Replacements in a minibinder against ribosomal-protein-alanine N-acetyltransferase

The target was ribosomal-protein-alanine N-acetyltransferase from Actinomycetota, possibly a single domain of it.

Target sequence: MTLEETGSKFRLMQEKDLAGVMEINDLVYKTTWSASFLRQQLRQKESRLNIVFELQEKILGHGALMKVVDEAHIISLAVHPSHHKTGIGSSLLTVLCQEAVKMGMKSMTLEVRASNDPAIKLYKKFGFAPVGFRTNYYSDTGEDALIMWIHDIDNPEFLTKIKTKKRIEGDL

Starting binder: MLEKILELAKEYLKDKGVDEVKLYQELKVPNPNTISFQLLAINKEKKESLQVDGIYYKKVNVVVFVKIQNGKGEREYHSDIIKV

Computed backbone of the complex, before any changes:
């Protein structure tokens, strides 16, 4: 009763959420996607999964993955700065991992700024390992992108290691 | 095989005005069944280039150009499967 009464939930992103998603993106990214681009992403349901975290009707986080053959590529994971270090990022990642398993994916991958230690620590906690980098990938800073991978997510033990989607810890 | 992938990338990106594609780097990933790479795709008329991330899947003989980024850092994510 009281958990649902807090007004918090992880759910599929809808078109009505785009204003809140864009607000987060404008706060956390230097170059952001347009509303029309985000709307197009929502229409690609066959290869995309887009989720939001909502608290009391405010969008406080979002995440997305793209299915590529048997790999799930995380293409966004962002939390409103006012709620960083509250575990929303960890919970979003948990949901994305659970959904990737449901989709039959065998691995996951992502790219992250080499300087983003909090995100890198979060991904390592979930079992992602660095496998390489792209030099000068982020044009705004000249910063490298760290490429991280996790394999064998179709192993039943993977999900038992993943925390519940409602767990909130201070990362991201 | 690289030359074929470069030709496929050029064709895939022709609507963006790309007329030349080069290998920028190959990425070592721990999956022996794939080759991950980054291409530089060039529009000579506009003197612009795109960074293109791709994955070749050996067992099914397909390539996917998963990410295209311009010099401003604007990124497109693609999942189109292209037979090699």
């Amino acid at each position: 009763m009281t958990l649902e009464e807090t007004g918090s939930k992880f759910r599929l992103m809808q078109e009505k959420d785009l204003a809140g998603v864009m607000e987060i993106n404008d706060l956390v990214y230097k170059t952001t996607w347009s509303a029309s681009f985000l709307r197009q992403q929502l229409r690609q349901k066959e290869s995309r999964l887009n989720i939001v975290f909502e608290l009391q009707e405010k969008i406080l986080g979002h995440g997305a993955l793209m299915k590529v053959v048997d790999e799930a590529h995380i293409i966004s994971l962002a939390v409103h700065p006012s709620h960083h270090k509250t575990g929303i990022g960890s919970s979003l990642l948990t949901v994305l991992c659970q959904e990737a398993v449901k989709m039959g994916m065998k691995s996951m991958t992502l790219e992250v700024r080499a300087s983003n230690d909090p995100a890198i620590k979060l991904y390592k906690k979930f079992g992602f390992a660095p496998v390489g980098f792209r030099t000068n990938y982020y044009s705004d800073t000249g910063e490298d992108a760290l490429i991280m991978w996790i394999h064998d997510i179709d192993n039943p033990e993977f999900l038992t290691k993943i925390k519940t989607k409602k767990r909130i810890e201070g990362d991201l | 095989m690289l030359e074929k992938i470069l030709e496929l990338a050029k064709e895939y990106l022709k609507d963006k005005g790309v007329d030349e594609v080069k290998l920028y780097q190959e990425l070592k990933v721990p999956n022996p069944n794939t080759i991950s790479f980054q291409l530089l795709a060039i529009n000579k008329e506009k003197k612009e280039s795109l960074q293109v991330d791709g994955i070749y899947y050996k067992k099914v003989n397909v390539v996917v150009f998963v990410k295209i980024q311009n010099g401003k850092g604007e990124r497109e994510y693609h999942s189109d499967i292209i037979k090699v």

All structures and binding outcomes here are predictions, with no measurements behind them.

Round 1 made Q25I/L27V/Q51Y in the starting binder, the first template. On strand 1, L27 lay against target I147 and Q25 grazed target F133 and R134; Q51, on strand 3, grazed target N136 and Y137. The variant ranked worse and was dropped. It could not be placed reliably on the target, so the cause remained unclear.

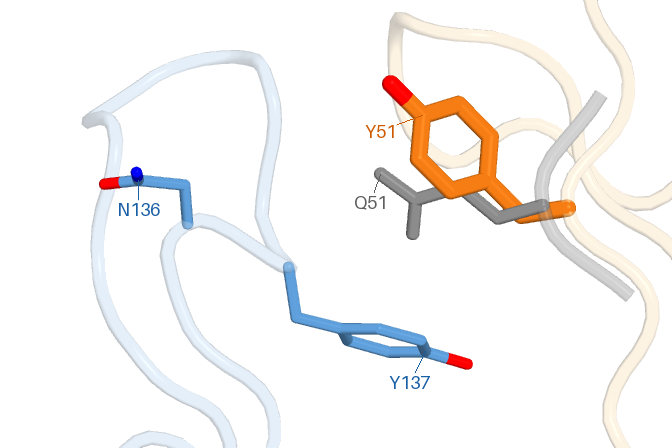
Q51Y overlaid on the template's pose near target N136 and Y137, with the old side chain gray, the new one orange and the target blue. In every panel, a dashed line is a polar contact in that particular model; the text goes by what most predictions agree on, which may be fewer bonds.

Round 2 tried K67R/G71Y/R75P. K67 (strand 4) formed a salt bridge with target E111, R75 (strand 5) made a backbone hydrogen bond to target W33, and both touched target Y137. G71, in a loop, skimmed target S139. Predicted affinity was lower, and the template stayed. No dependable pose emerged, but proline lacks an amide hydrogen and may have disrupted strand 5.

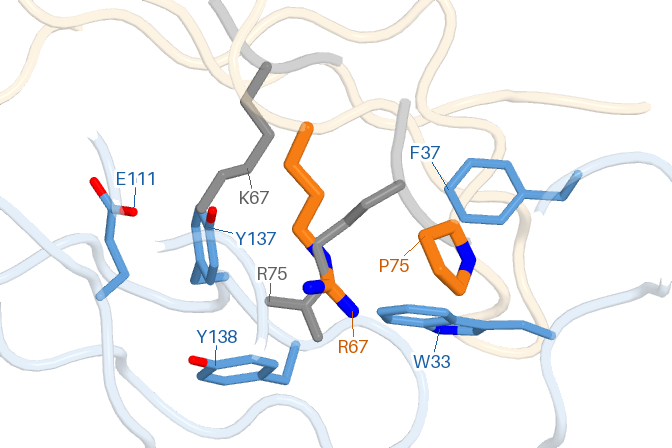
R75P and K67R with target W33, E111 and Y137.

Round 3 combined T34I/R75K/I81Q, again replacing the arginine beside target W33 and Y137. T34 (strand 2) and loop residue Q81's predecessor, I81, only brushed target E71 and V69, respectively. Predicted binding improved, and this became the template. I34 rested on target W149, K75 had no stable contact, and Q81 remained marginal. Covering the tryptophan with a hydrophobic side chain plausibly helped, though no replacement was tested alone.

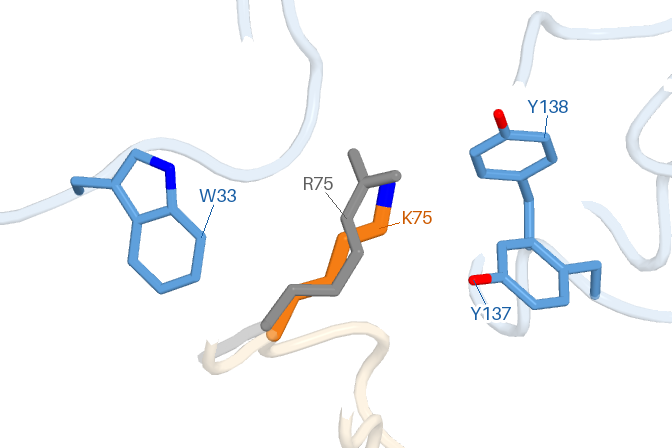
R75K with target W33, Y137 and Y138.

Round 4 introduced F37I/Q51E/E74A. Binder F37 (strand 2) grazed target R134, Q51 grazed target N136 and Y137, and E74 (strand 5) had no regular partner. The result was a predicted loss, and the set was discarded. None of the new side chains did more than brush the target, so their contacts offered little explanation.

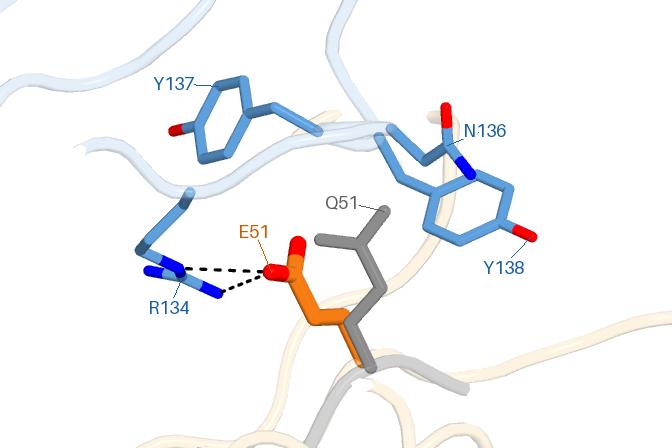
Q51E with target R134, N136, Y137 and Y138.

Round 5 tested P30L, in a binder loop lying on target V131 and W149. It ranked worse, so proline stayed. L30 kept the contact with target V131 and added a backbone hydrogen bond there, but no longer touched W149. Losing that contact, or proline's rigidity, may have outweighed the new bond.

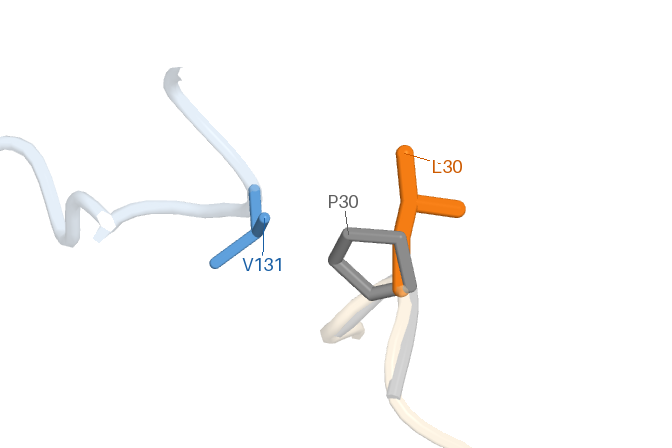
P30L beside target V131, with the template overlaid on the variant's pose.

Round 6 made S36Y/K47G/K67M. S36 (strand 2) just reached target R134, K47 (strand 3) had no lasting contact, and K67 leaned on target Y137. The variant was expected to be a stronger binder and became the template. Y36 packed against target I147 and W149, M67 lay along target R134, and G47 stayed clear. An aromatic ring probably covered that hydrophobic patch better than serine could, although the credit could not be divided.

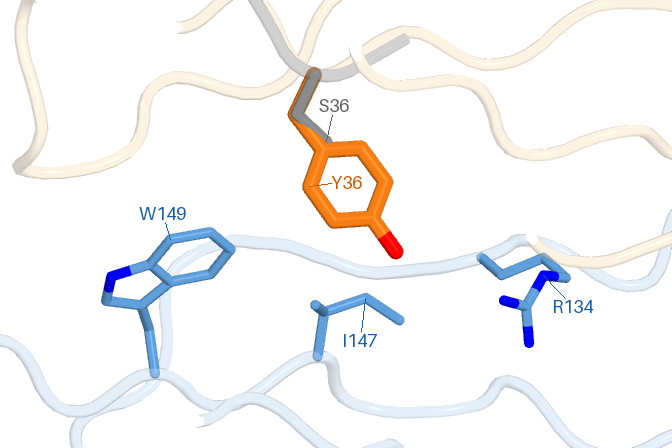
S36Y with target R134, I147 and W149.

Round 7 tried I55L on strand 3, where isoleucine only grazed target E71 and H73. Predicted affinity was higher, and the replacement was carried forward. L55 settled against target H73 and W149. As the two side chains are the same size, shape was the likely reason: leucine branches farther from the backbone and apparently reached both rings more easily.

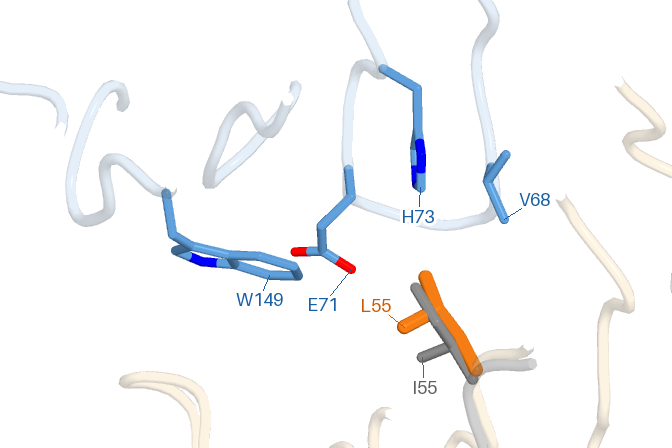
I55L with target V68, E71, H73 and W149.

Round 8 combined Y24K/S49T/G71E along one target loop. Y24 (strand 1) touched target T135, S49 (strand 3) hydrogen-bonded to target Y138, and G71 made a backbone bond to target T141. Predicted binding was essentially unchanged, and the template stayed. K24 hydrogen-bonded to target T135, while T49 and the new glutamate kept their positions' backbone bonds, which may explain the tolerance.

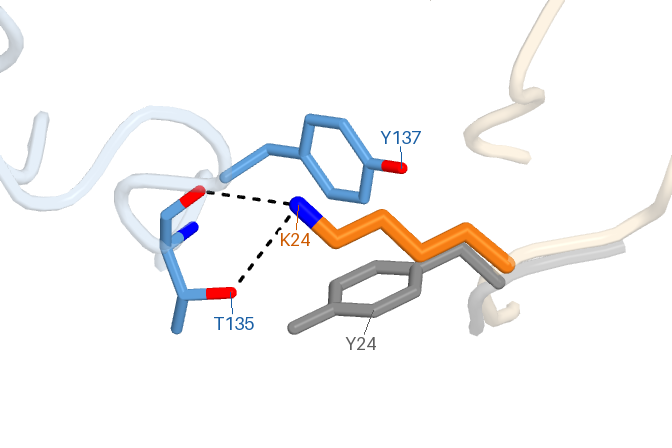
Y24K with target T135 and Y137.

Round 9 made E74H, at a strand 5 position that by then touched target T31. Predicted binding was reduced, and glutamate was retained. H74 still met target T31, but binder L27, Q38 and Q51 lost packing elsewhere, suggesting an indirect effect.

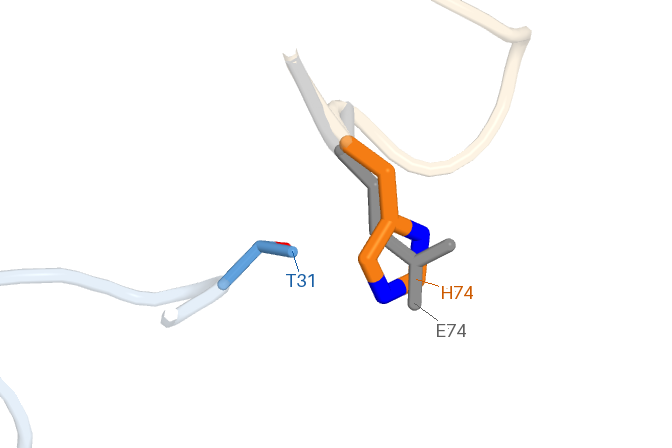
E74H beside target T31.

Round 10 tested F37Y on binder strand 2, where phenylalanine had no persistent target contact. It ranked about the same and was not adopted. Tyrosine found no partner either, so its hydroxyl probably added nothing to the interface.

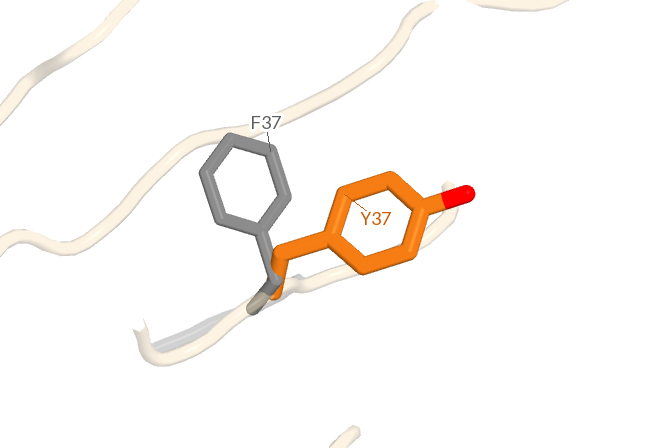
F37Y, with no target residue near enough to draw.

Round 11 introduced P30A/Q51R/M67K. P30 sat on target W149 and H151, Q51 hydrogen-bonded to the target backbone at T135 and Y137, and M67 lay on target R134. Predicted affinity was far lower, and the set was dropped. A30 lost its contacts, R51 bonded to target T135 and N136 but left Y137, and K67 formed a salt bridge with target E111. That bridge apparently could not offset the lost packing.

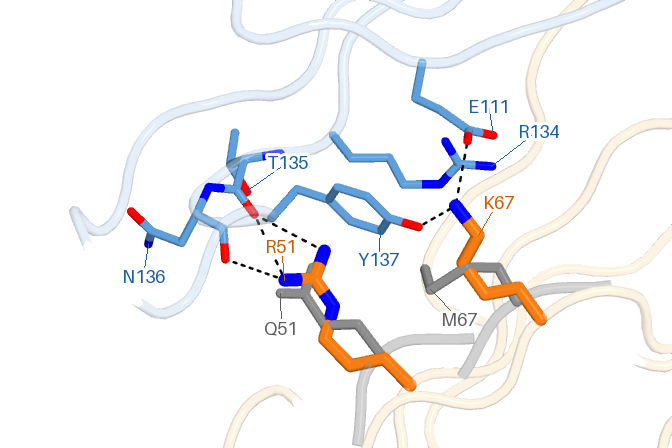
Q51R and M67K with target E111, R134, T135, N136 and Y137.

Round 12 tried Q25E/Y36W/H78I. Q25 hydrogen-bonded to the backbone of target F133, Y36 covered target I147 and W149, and H78 (strand 5) skimmed target R48 and M66. A large predicted loss left the template in place. W36 kept the same partners and I78 met target M66, but E25 lost its bond and the pose shifted. Glutamate cannot donate a hydrogen bond as glutamine does, and the bulkier tryptophan may also have displaced the binder.

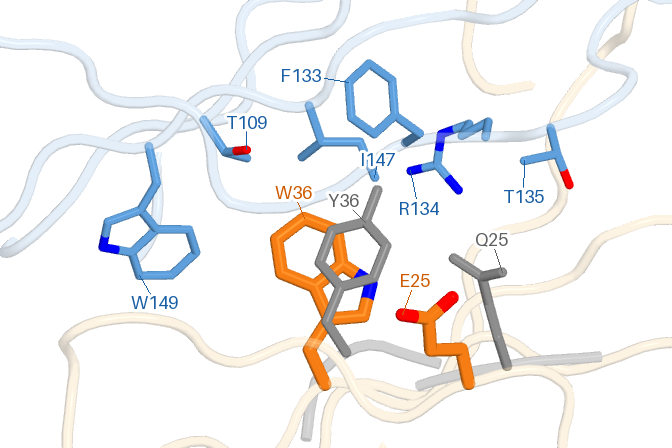
Y36W and Q25E with target F133, R134, I147 and W149.

Round 13 made Y57V on strand 3. The tyrosine packed against target V68, V69 and E71, hydrogen-bonding to E71 and the V68 backbone. The variant was expected to be a weaker binder and was set aside. Valine reached only target V69 and the binder shifted, suggesting that both the ring and the hydroxyl mattered.

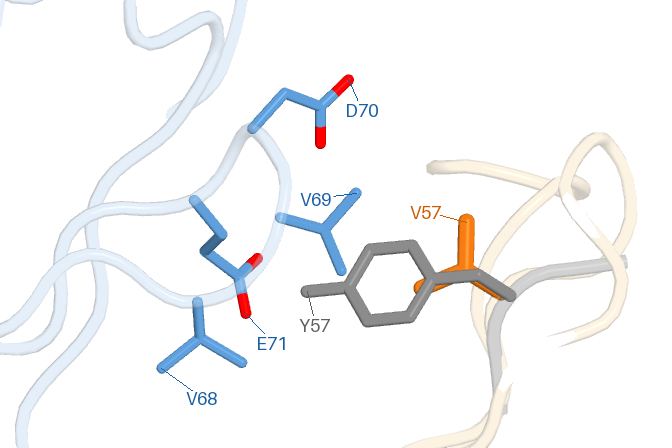
Y57V with target V68, V69, D70 and E71.

Round 14 combined N31D/V66P/G71E. Loop residue N31 grazed target E71, V66 (strand 4) touched target V68 and H73, and G71 bonded to target T141. Predicted affinity held about level, and the template stayed. D31 touched target H151 but approached the like charge of target E71, P66 kept only target H73, and the new glutamate met target Y138. Gains and losses may have cancelled.

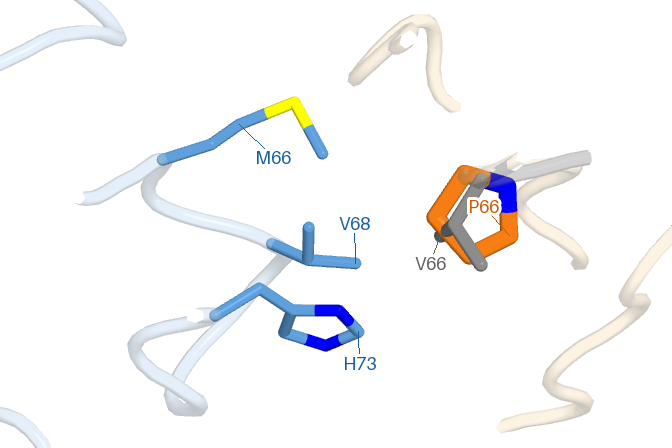
V66P with target M66, V68 and H73.

Round 15 introduced G47L/K75R/Y77E. G47 had no stable partner, while K75 by then bonded to target W33 and formed a salt bridge with target E111. Y77 (strand 5) nestled against target W33, M66 and I75 and hydrogen-bonded to target R48 and E111. The variant ranked far worse and was discarded. No reliable pose was found, but a negative charge would probably fit poorly among hydrophobic residues beside target E111.

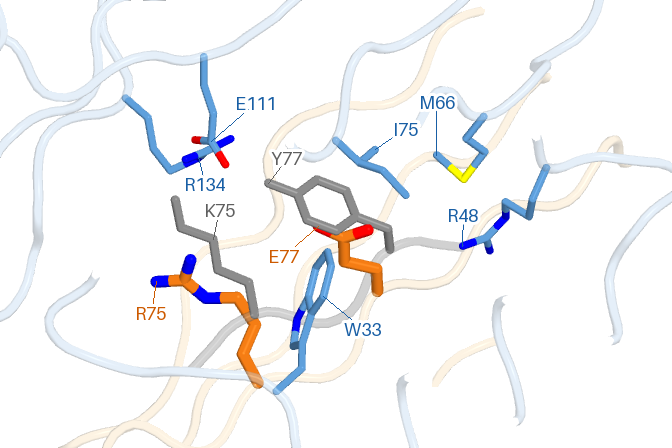
K75R and Y77E overlaid on the template's pose, with target W33, M66, I75 and E111.

Round 16 tested V29L, at a loop position resting on target W149. Predicted binding was reduced, so valine stayed. L29 touched target V131 as well as W149, but binder P30 moved off target W149 and H151 onto V131. The longer side chain seems to have pushed its neighbor out of place.

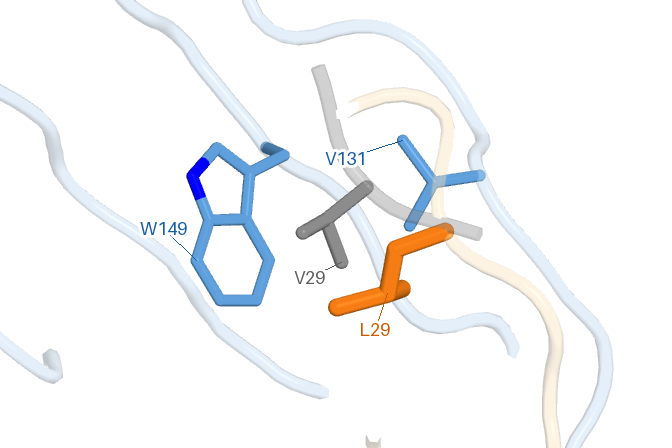
V29L with target V131 and W149.

Round 17 made Y77K alone, replacing the ring that lay against target W33, M66 and I75. The predicted loss was large, and tyrosine was kept. K77 touched target M66 and formed a salt bridge with target E111, but the other contacts vanished and the pose shifted. As with round 15, the likely lesson was that charge could not substitute for aromatic packing here.

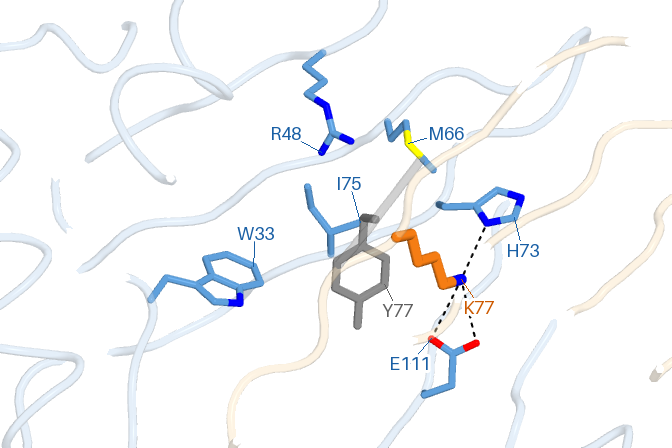
Y77K with target W33, R48, M66, I75 and E111.

Round 18 tried P30Q/G71M/S79W, all in loops. P30 touched target W149 and H151, G71 bonded to target T141, and S79 bonded to target S47 and touched M66. Predicted affinity was much lower, and the set was dropped. W79 spread over target Q44, S47, R48 and M66, but Q30 left target W149, and M71 traded its backbone bond for packing against target Y138. Losing the proline plausibly contributed, as in rounds 5 and 11.

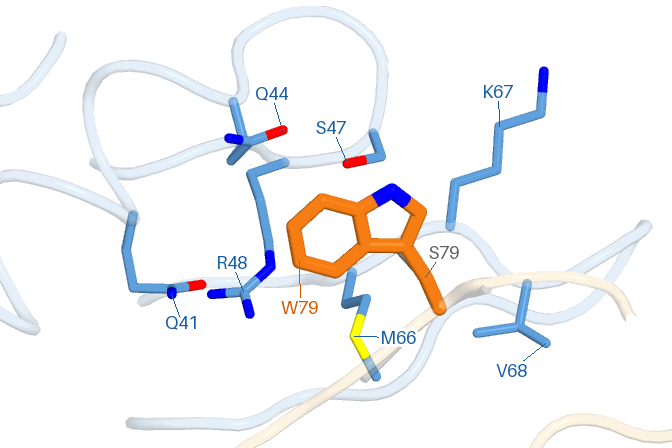
S79W with target Q44, S47, R48 and M66.

The best design was the template from round 7, carrying T34I/S36Y/K47G/I55L/K67M/R75K/I81Q. It ranked far better than the start, with a confidently predicted interface.

Final binder: MLEKILELAKEYLKDKGVDEVKLYQELKVPNPNIIYFQLLAINKEKGESLQVDGLYYKKVNVVVFVMIQNGKGEKEYHSDQIKV

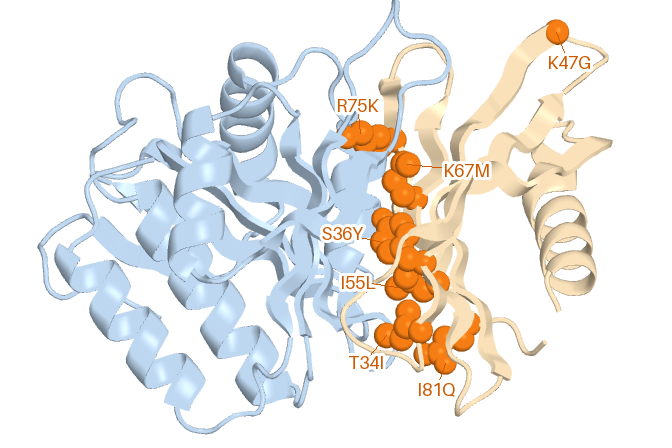
The final complex, with the target pale blue, the binder pale orange and side chains that differ from the start as orange spheres.

Overall, the predictions favored close hydrophobic cover of target W149 and nearby I147, H73 and H151: binder valine at 29, proline at 30, tyrosine at 36 and leucine at 55, the only gain isolated to one replacement. They also favored tyrosine at binder 57, against target V68, V69 and E71, and at 77, against target W33, M66, I75 and E111, each combining ring packing with hydrogen bonding. Binder Q25, Q38 and Q51 supplied neutral amides for the target backbone between F133 and Y137, while binder D53 and M67 engaged target R134.

The predictions argued against a charged residue at binder 77, a small one at 57, a longer one at 29, histidine at 74 and the replacements tried at 30. Every set that replaced Q25 or Q51 also ranked worse, though neither was tested alone. Binder positions 24, 31, 49, 66 and 71 appeared more tolerant, and new salt bridges to target E111 did not rescue variants that lost packing.